# Shaping a minibinder against TerY

A tyrosine flanked by methionines was the most distinctive residue of this site on TerY, a bacterial tellurium resistance protein. All structures and outcomes here were computed, and none of the binders was made or tested.

Target sequence: MHRRLPIYLLIDTSYSMMGEPIEAVQNGLDSLVSALHRDPQALETAYLSIIEFNNDAKQLEPLKELSEFQTPILQVNGMTSMGAALSLLVDCIQKEVLASNRRDWRPMVFLFTDGMANDNLQQGIDKLKTIKTGTFVACAAGPSADTKELLKITEAVVKLDETDSASIAAFFKWVSSSISVSSQKVEQGNESNGLDDLPPPPPEINIIDLSKK

Starting minibinder, 94 residues: MTREERLEIIREAKEDDKELEAEGAPPPPNMYELYGLLKRLFAEGESMSDETLAQGIRILRDNAEEIRAFIRNAPEGDPFKRFFKRLLELLERQ

The predicted pose of the binder on its target:
Amino acid sequence: MHRRLPIYLLIDTSYSMMGEPIEAVQNGLDSLVSALHRDPQALETAYLSIIEFNNDAKQLEPLKELSEFQTPILQVNGMTSMGAALSLLVDCIQKEVLASNRRDWRPMVFLFTDGMANDNLQQGIDKLKTIKTGTFVACAAGPSADTKELLKITEAVVKLDETDSASIAAFFKWVSSSISVSSQKVEQGNESNGLDDLPPPPPEINIIDLSKK
Amino acid sequence: MTREERLEIIREAKEDDKELEAEGAPPPPNMYELYGLLKRLFAEGESMSDETLAQGIRILRDNAEEIRAFIRNAPEGDPFKRFFKRLLELLERQ
């Protein structure tokens, strides 16, 4: 019985990410993949995909087992088409998870943005509501990202006050730990639901106005 | 355009940005990405490769019409209006 734990990373690659932030994200993804490669339970269970969004949204890596996954190269471009990213995510989950007939666990999603949506975000949100996910974490990075907007997507919103290398590295390390913990839980027949089922975030990450348990 | 010419544009825009930083006003939503790019250029421009620096300036020039549209539609007295007017002058100076 080989049920997959699908994991989708949605990465903002808009213009404001140029320089240190995009390099830190690139390094953070490399470190995340390396850490998961050293985790036997994650290697057997976790499948990873990367969607970038800027002027449009693009799946850089289709859903793949970790042993085959190679971190794609990220390049800054354009604005912040977050609505398009959510719409593409739904299409990818429908094609790669729901259509697979593999009895996958509900997909986990991690969204990283340093800005505000420049497109029809509500259309993406409405499409997202047509499927069920597991834990969906949205990270608002830096002063320009809007946590209020992200709360329309999910209750699991975190804030990264700075977009420096150390802060972004801490976020991706936390994502890696979250995947590791969740892969252990599904091996025991349980799913992670929301932030309470994830490891506590490091000091660089602040949890935003969560609904009461 | 040479590297030094690009760096001079960035230095002059950074000087103009001091007034905005003193006011603490957030950038308008339609300028978030371009202003964010400028803040990266202000912080890292001198350490960026020639290729990355040229890309940053090219993006600003390629978005000149979007900047003009902001300037036309911005309320009189918006501190970003004066800032972006000056930026366009710097970008067009050669």
């Amino acid at each position: 019985m080989h049920r997959r734990l699908p994991i989708y990373l949605l990465i903002d690659t808009s213009y404001s990410m140029m320089g240190e932030p995009i390099e830190a994200v690139q390094n953070g993804l490399d470190s995340l993949v390396s850490a998961l490669h050293r985790d036997p339970q994650a290697l057997e269970t976790a499948y990873l995909s990367i969607i970038e969004f800027n002027n449009d949204a693009k799946q850089l890596e289709p859903l793949k087992e970790l042993s085959e996954f190679q971190t794609p190269i990220l390049q800054v471009n354009g604005m912040t088409s977050m609505g398009a990213a959510l719409s593409l995510l739904v299409d990818c989950i429908q094609k790669e998870v729901l259509a697979s007939n593999r009895r996958d666990w509900r997909p986990m999603v991690f969204l990283f943005t340093d800005g505000m949506a420049n497109d029809n975000l509500q259309q993406g949100i409405d499409k997202l509501k047509t499927i069920k996910t597991g834990t969906f974490v949205a990270c608002a990075a830096g002063p320009s990202a809007d946590t209020k907007e992200l709360l329309k997507i999910t209750e699991a919103v975190v804030k990264l006050d700075e977009t420096d290398s150390a802060s972004i590295a801490a976020f991706f390390k936390w994502v890696s730990s979250s995947i590791s913990v969740s892969s252990q839980k599904v091996e025991q027949g349980n799913e992670s639901n929301g932030l309470d089922d994830l490891p506590p975030p490091p000091p660089e990450i602040n949890i935003i106005d969560l609904s009461k348990k | 355009m040479t590297r030094e010419e690009r760096l001079e544009i960035i230095r002059e825009a950074k000087e103009d940005d001091k007034e905005l930083e003193a006011e603490g006003a957030p950038p308008p939503p339609n300028m978030y990405e371009l202003y964010g790019l400028l803040k990266r250029l202000f912080a890292e421009g001198e350490s960026m490769s020639d290729e990355t620096l040229a890309q940053g300036i090219r993006i600003l020039r390629d978005n000149a019409e979007e900047i003009r549209a902001f300037i036309r539609n911005a309320p009189e007295g918006d501190p970003f209006k004066r800032f972006f007017k000056r930026l366009l002058e710097l970008l067009e100076r050669q």

The binder began with its second and third helices against the target's Tyr15, Met18 and Met79. Each step applied substitutions to the best design so far. Substituted residues always belong to the binder, and their contact partners to TerY.

## Step 1: Leu37Ala

Leu37, in helix 2, rested against Tyr15 and Met18. With alanine the design ranked higher, and the substitution was kept. The methyl group still reached both residues, suggesting that leucine had been bulkier than this spot needed.

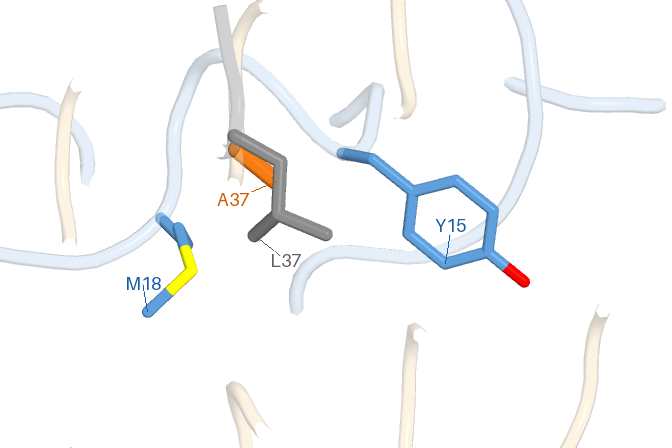
Leu37Ala beside Tyr15 and Met18, with the old side chain gray, the new one orange and target residues blue. Here and below, any dashes link polar atoms that lie close in one sampled model; the discussion ignores those that don't recur across predictions.

## Step 2: Ile59Met and Asn63Met

In helix 3, Ile59 touched Tyr15 and Met18, while Asn63 lay against Tyr15 and hydrogen-bonded to it. Predicted binding was greatly reduced, and the pair was dropped. No reliable binding geometry emerged. Losing the amide that bonded to the tyrosine may have mattered, but either substitution could have been responsible.

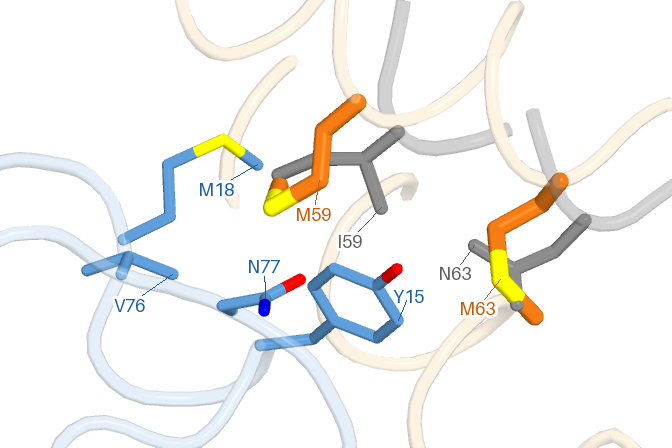
Ile59Met and Asn63Met with the target's Tyr15, Met18, Val76 and Asn77.

## Step 3: Pro29Arg and Glu33Thr

Pro29, in helix 2, had no steady partner. Glu33 hydrogen-bonded to Ser14, Ser16 and Thr80 and touched Tyr15 and Met79, with its charge near Asp114. The modelled interaction got stronger, and both substitutions were carried forward.

Arg29 lay on Met116, bonded to the Ala117 backbone and formed a salt bridge with Glu149. Thr33 preserved the packing and the Thr80 bond. Adding a positive charge and removing a negative one probably suited this acidic surface, although their contributions were not separated.

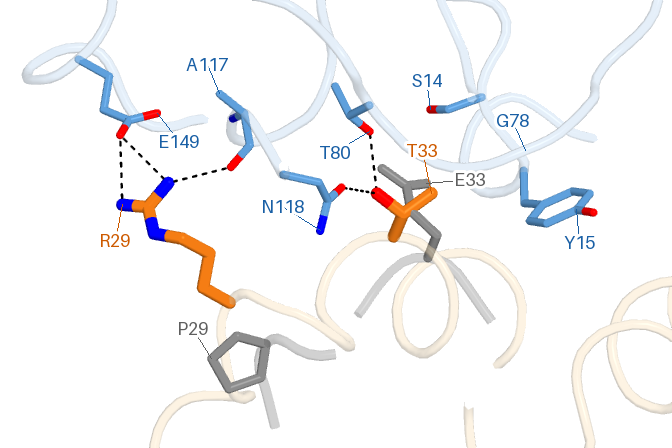
Glu33Thr and Pro29Arg among target residues including Ser14, Tyr15, Thr80, Ala117 and Glu149.

## Step 4: Leu41Ile and Ile59Val

Leu41, in helix 2, contacted Met18, and Ile59 contacted Tyr15. This variant ranked lower and was set aside. Ile41 still met Met18 and Val59 touched both target residues, but the binder's Met48 lost Met18. The reshaped side chains may have filled the hydrophobic patch less snugly.

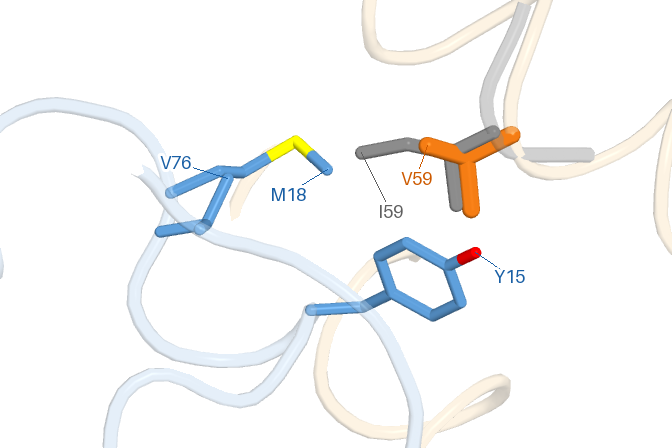
Ile59Val next to the target's Tyr15, Met18 and Val76.

## Step 5: Tyr32Ser and Glu44Gln

On helix 2, Tyr32 covered Gly115, Met116 and Ser144 and bonded to the Ser144 backbone, while Glu44 sat near the like-charged Glu20. The result was superior by the score and became the best design so far.

Ser32 touched only Met116, Gln44 had no persistent contact, and the binder's Gln55 replaced its Met48 against Met18. Relief of charge repulsion was a plausible reason, though removing the ring may also have helped.

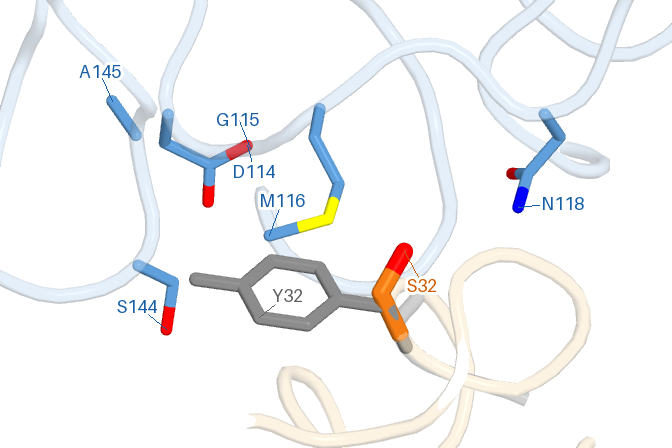
Tyr32Ser with nearby target residues, including Gly115, Met116 and Ser144.

## Step 6: Leu34Gln

Leu34, in helix 2, nestled against Tyr15 and Met79. Glutamine made the modelled interaction much weaker, so leucine stayed. The binder could no longer be placed with confidence, probably because a polar amide is costly to bury against an aromatic ring and a methionine.

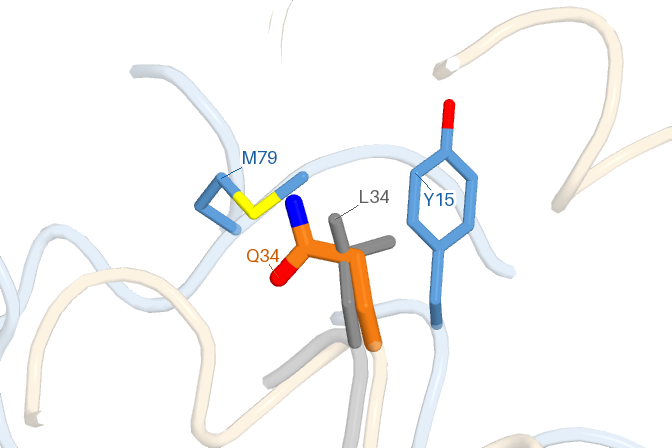
Leu34Gln beside the target's Tyr15 and Met79.

## Step 7: Ala37Tyr

Ala37 now touched only Tyr15. The tyrosine variant ranked far lower and was discarded. Tyr37 reached both Tyr15 and Met18, but elsewhere Leu34 lost Tyr15, Gln55 lost Met18 and Arg29 lost its bond to Ala117. The ring seemed to wedge the surfaces apart, consistent with alanine's earlier advantage over leucine.

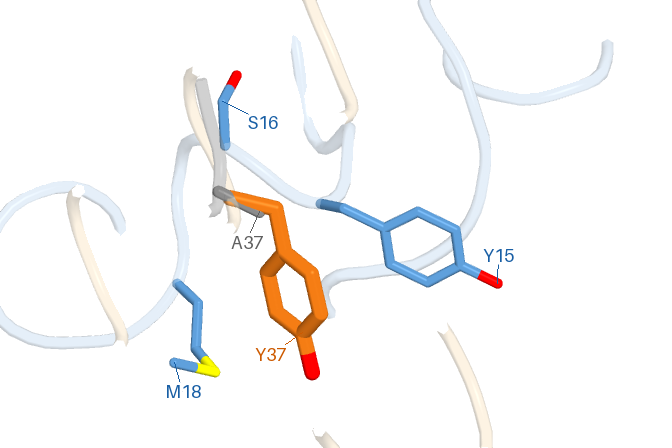
Ala37Tyr with the target's Tyr15, Ser16 and Met18.

## Step 8: Arg40Phe and Leu41Lys

Arg40, in helix 2, formed a salt bridge with Asp114, bonded to Thr163 and the Ser16 backbone, and leaned on Met18 and Pro21. Leu41 also touched Met18. Predicted binding was sharply reduced, and neither substitution was kept. The model gave no dependable arrangement of the complex. Phenylalanine could not supply arginine's polar bonds, and lysine brought charge to a hydrophobic contact, so both were suspects.

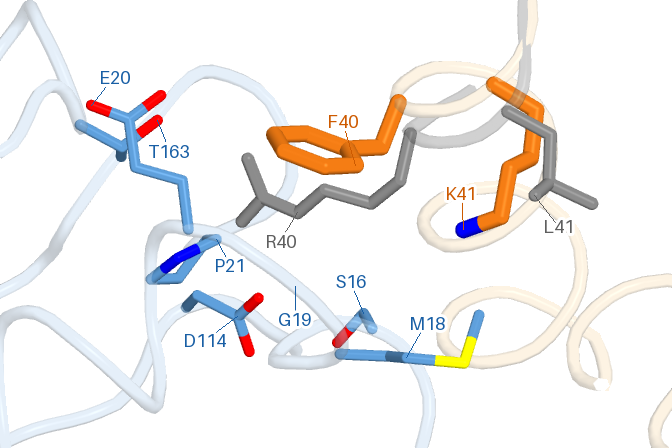
Arg40Phe and Leu41Lys near the target's Ser16, Met18, Pro21, Asp114 and Thr163.

## Step 9: Leu41Trp and Gly56Tyr

Leu41 sat against Met18, which Gly56 in helix 3 only grazed. The pair proved inferior by the score and was rejected. Tyr56 reached Met18, but Trp41 had no stable partner. Although Ala37 gained Ser16 and Ile59 gained Met18, Arg40 lost Met18 and its Asp114 salt bridge, and Arg29 left Met116. The added bulk probably shifted the binder.

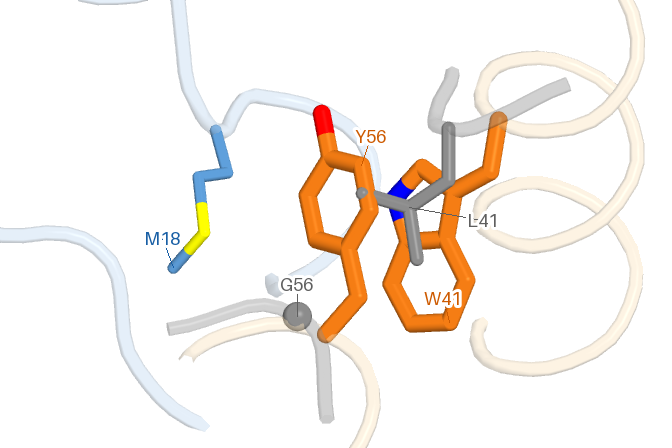
Gly56Tyr and Leu41Trp around the target's Met18.

## Step 10: Leu41Trp

Here tryptophan alone replaced the leucine lying on Met18. The design ranked lower, and Leu41 remained. Trp41 held the Met18 contact and the binder's Asn30 gained a backbone hydrogen bond to Asn118, but Arg29 again left Met116. The indole was thus unfavorable even without Tyr56, perhaps because of its size.

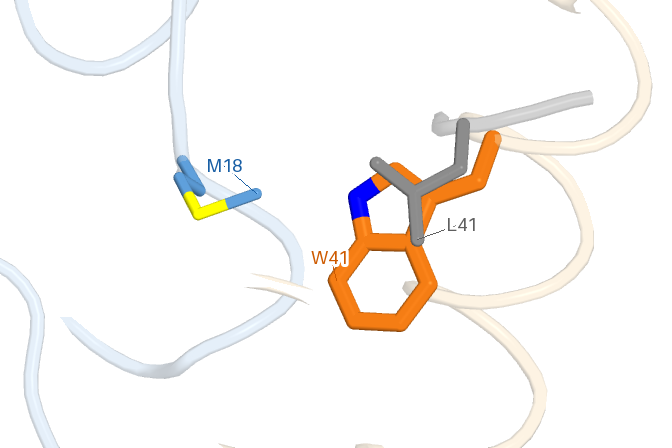
Leu41Trp beside the target's Met18.

## Step 11: Arg29Pro and Thr33Asn

Arg29 engaged Met116, Ala117, Asn118 and Glu149. Thr33 touched Ser14, Tyr15 and Met79 and bonded to Thr80 and Asn118. The modelled interaction became far weaker, so both residues stayed as they were.

Asn33 bonded to Ser14, Ser16 and Thr80 but lost Tyr15. Pro29 merely brushed Asn118, and Ser32 came off Met116. The new hydrogen bonds apparently could not make up for the lost salt bridge and packing.

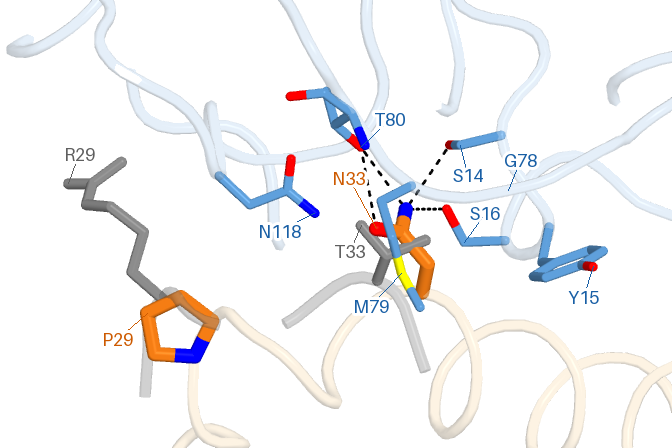
Thr33Asn and Arg29Pro with target residues including Ser14, Tyr15, Ser16, Thr80 and Asn118.

## Step 12: Arg29Lys and Thr33Ile

These substitutions replaced the same arginine, which spanned Met116, Ala117 and Glu149, and the threonine bonded to Thr80 and Asn118. Predicted binding was reduced, and the pair was not adopted. Lys29 retained only the Glu149 salt bridge, while Ile33 touched Tyr15, Met79 and Thr80 without hydrogen bonds. Charge at 29 and packing at 33 seemed insufficient to match the original pair.

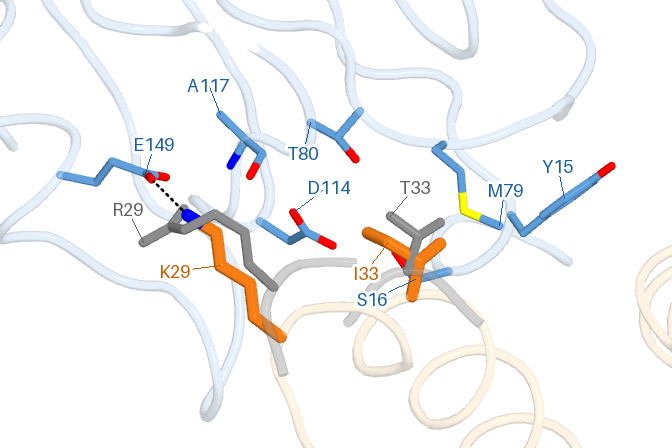
Thr33Ile and Arg29Lys near the target's Tyr15, Met79, Thr80, Ala117 and Glu149.

## Step 13: Arg40Leu and Gln55Val

Arg40 had its polar links to Ser16, Asp114 and Thr163, and Gln55 in helix 3 touched Met18. By the score this variant was far inferior, and it was abandoned. Leu40 preserved the contacts with Met18 and Pro21 but none of the polar links. Val55 lost steady contact, and both Leu34 and Ala37 lost Tyr15. The missing arginine network was the likelier cause, though it was not isolated.

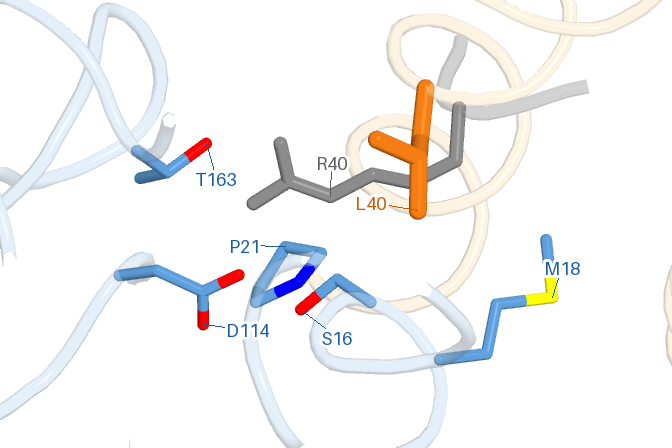
Arg40Leu among the target's Ser16, Met18, Pro21, Asp114 and Thr163.

## Step 14: Ile10Val and Glu66Tyr

Neither Ile10 in helix 1 nor Glu66 in helix 3 touched TerY consistently. The design ranked higher, and both substitutions were retained. Tyr66 settled against Met79, Val10 stayed out of the interface, and Gln55 lost Met18. Aromatic rings pair well with methionine, which could explain the gain, but an effect of Val10 within the binder remained possible.

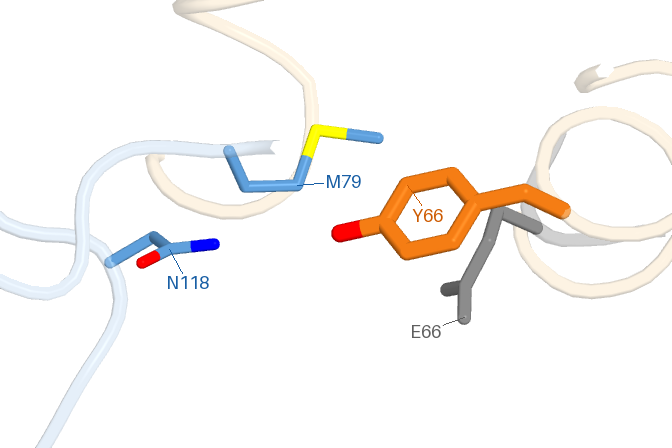
Glu66Tyr beside the target's Met79 and Asn118.

## Step 15: Ile59His

Ile59 lay against Tyr15. With histidine, predicted binding was greatly reduced, so isoleucine was kept. His59 still touched Tyr15, but Asn63 no longer packed against that ring. New bonds from Thr33 to Asn118 and Gln44 to Glu20 did not compensate. A flat, polar imidazole probably fitted poorly around the tyrosine.

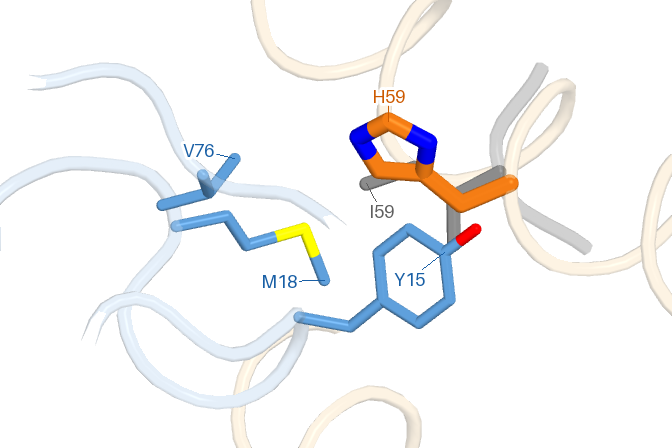
Ile59His with the target's Tyr15, Met18 and Val76.

## Step 16: Ala25Val

Ala25 sat in the loop before helix 2, without a lasting target contact. The modelled interaction got stronger, and valine was carried forward. Val25 had no steady partner either, although Gln44 gained a bond to Glu20 and Met48 returned to Met18. The contacts offered no direct explanation, so the effect may have been indirect.

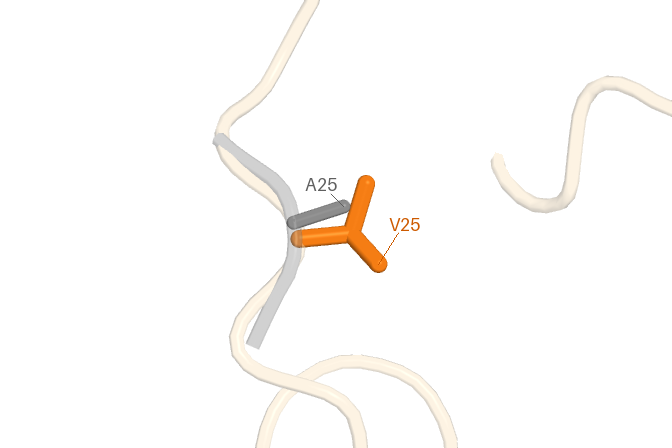
Ala25Val, with no target residue close enough to be drawn.

## Step 17: Leu41Ile

Leu41 still rested on Met18. Predicted binding was essentially unchanged, and the best design so far kept its leucine. Ile41 made the same contact, as suited a hydrophobic residue of equal size. This pointed toward Ile59Val as the liability in step 4, although the surrounding design had since changed.

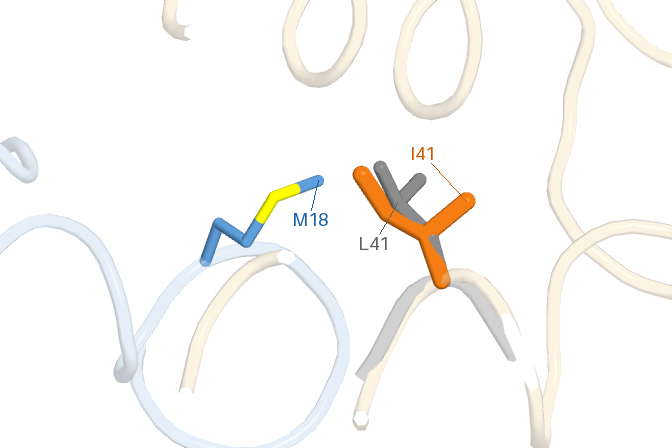
Leu41Ile beside the target's Met18.

## Step 18: Ala37Tyr and Arg40Gln

Ala37 touched Tyr15, while Arg40 contacted Ser16, Met18, Pro21, Asp114 and Thr163. The combination ranked far lower and was dropped. No trustworthy bound structure was obtained. Tyr37 had already been damaging alone, and shortening the side chain at 40 did not rescue it, perhaps partly because glutamine could not form the salt bridge.

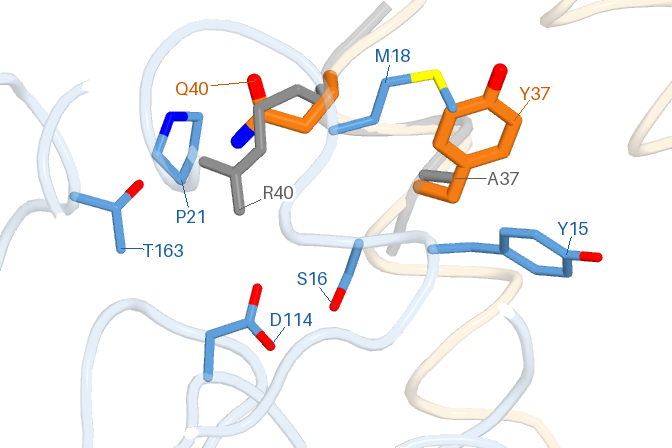
Arg40Gln and Ala37Tyr near the target's Tyr15, Met18, Pro21, Asp114 and Thr163.

## The final design and what TerY wants

The best design overall came from step 16 and ranked far higher than the start. It carried Ile10Val, Ala25Val, Pro29Arg, Tyr32Ser, Glu33Thr, Leu37Ala, Glu44Gln and Glu66Tyr, and its interface was predicted with confidence.

Final sequence: MTREERLEIVREAKEDDKELEAEGVPPPRNMSTLYGALKRLFAQGESMSDETLAQGIRILRDNAEYIRAFIRNAPEGDPFKRFFKRLLELLERQ

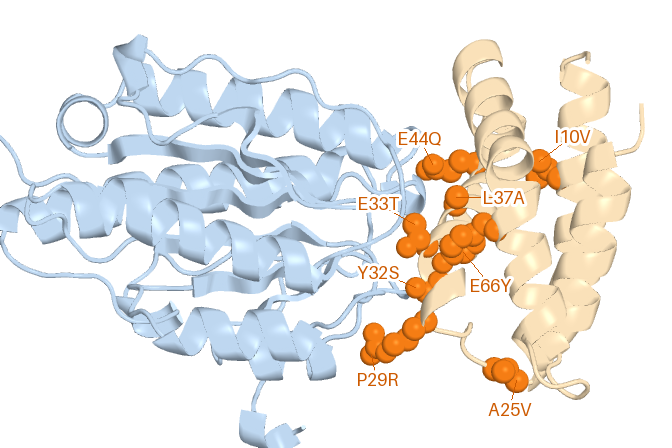
The whole final complex, with the target pale blue, the binder pale orange and side chains that differ from the start as orange spheres.

The predictions favored a close, mostly hydrophobic fit around the target's Tyr15, Met18 and Met79. On the binder, that meant leucine at 34, a small alanine at 37, leucine or isoleucine at 41 and isoleucine at 59. Asn63 supplied a hydrogen bond to Tyr15, while Met48 and Tyr66 extended the packing over the methionines.

Around that patch, they favored designs that complemented TerY's acidic residues, with Arg40 reaching Asp114 and Arg29 reaching Asp146 and Glu149. Both arginines also packed and hydrogen-bonded. Neutral polar residues completed the surface: Thr33 bonded to Thr80, Gln44 bonded to Glu20, and Ser32 touched Met116. Several of these preferences rested on paired substitutions.

The predictions argued against bulk at 37, tryptophan at 41 and polar residues at 34 or 59, and less directly against acidic residues at 33 and 44. Every variant that gave up Arg29 or Arg40 ranked lower, even when new contacts appeared elsewhere.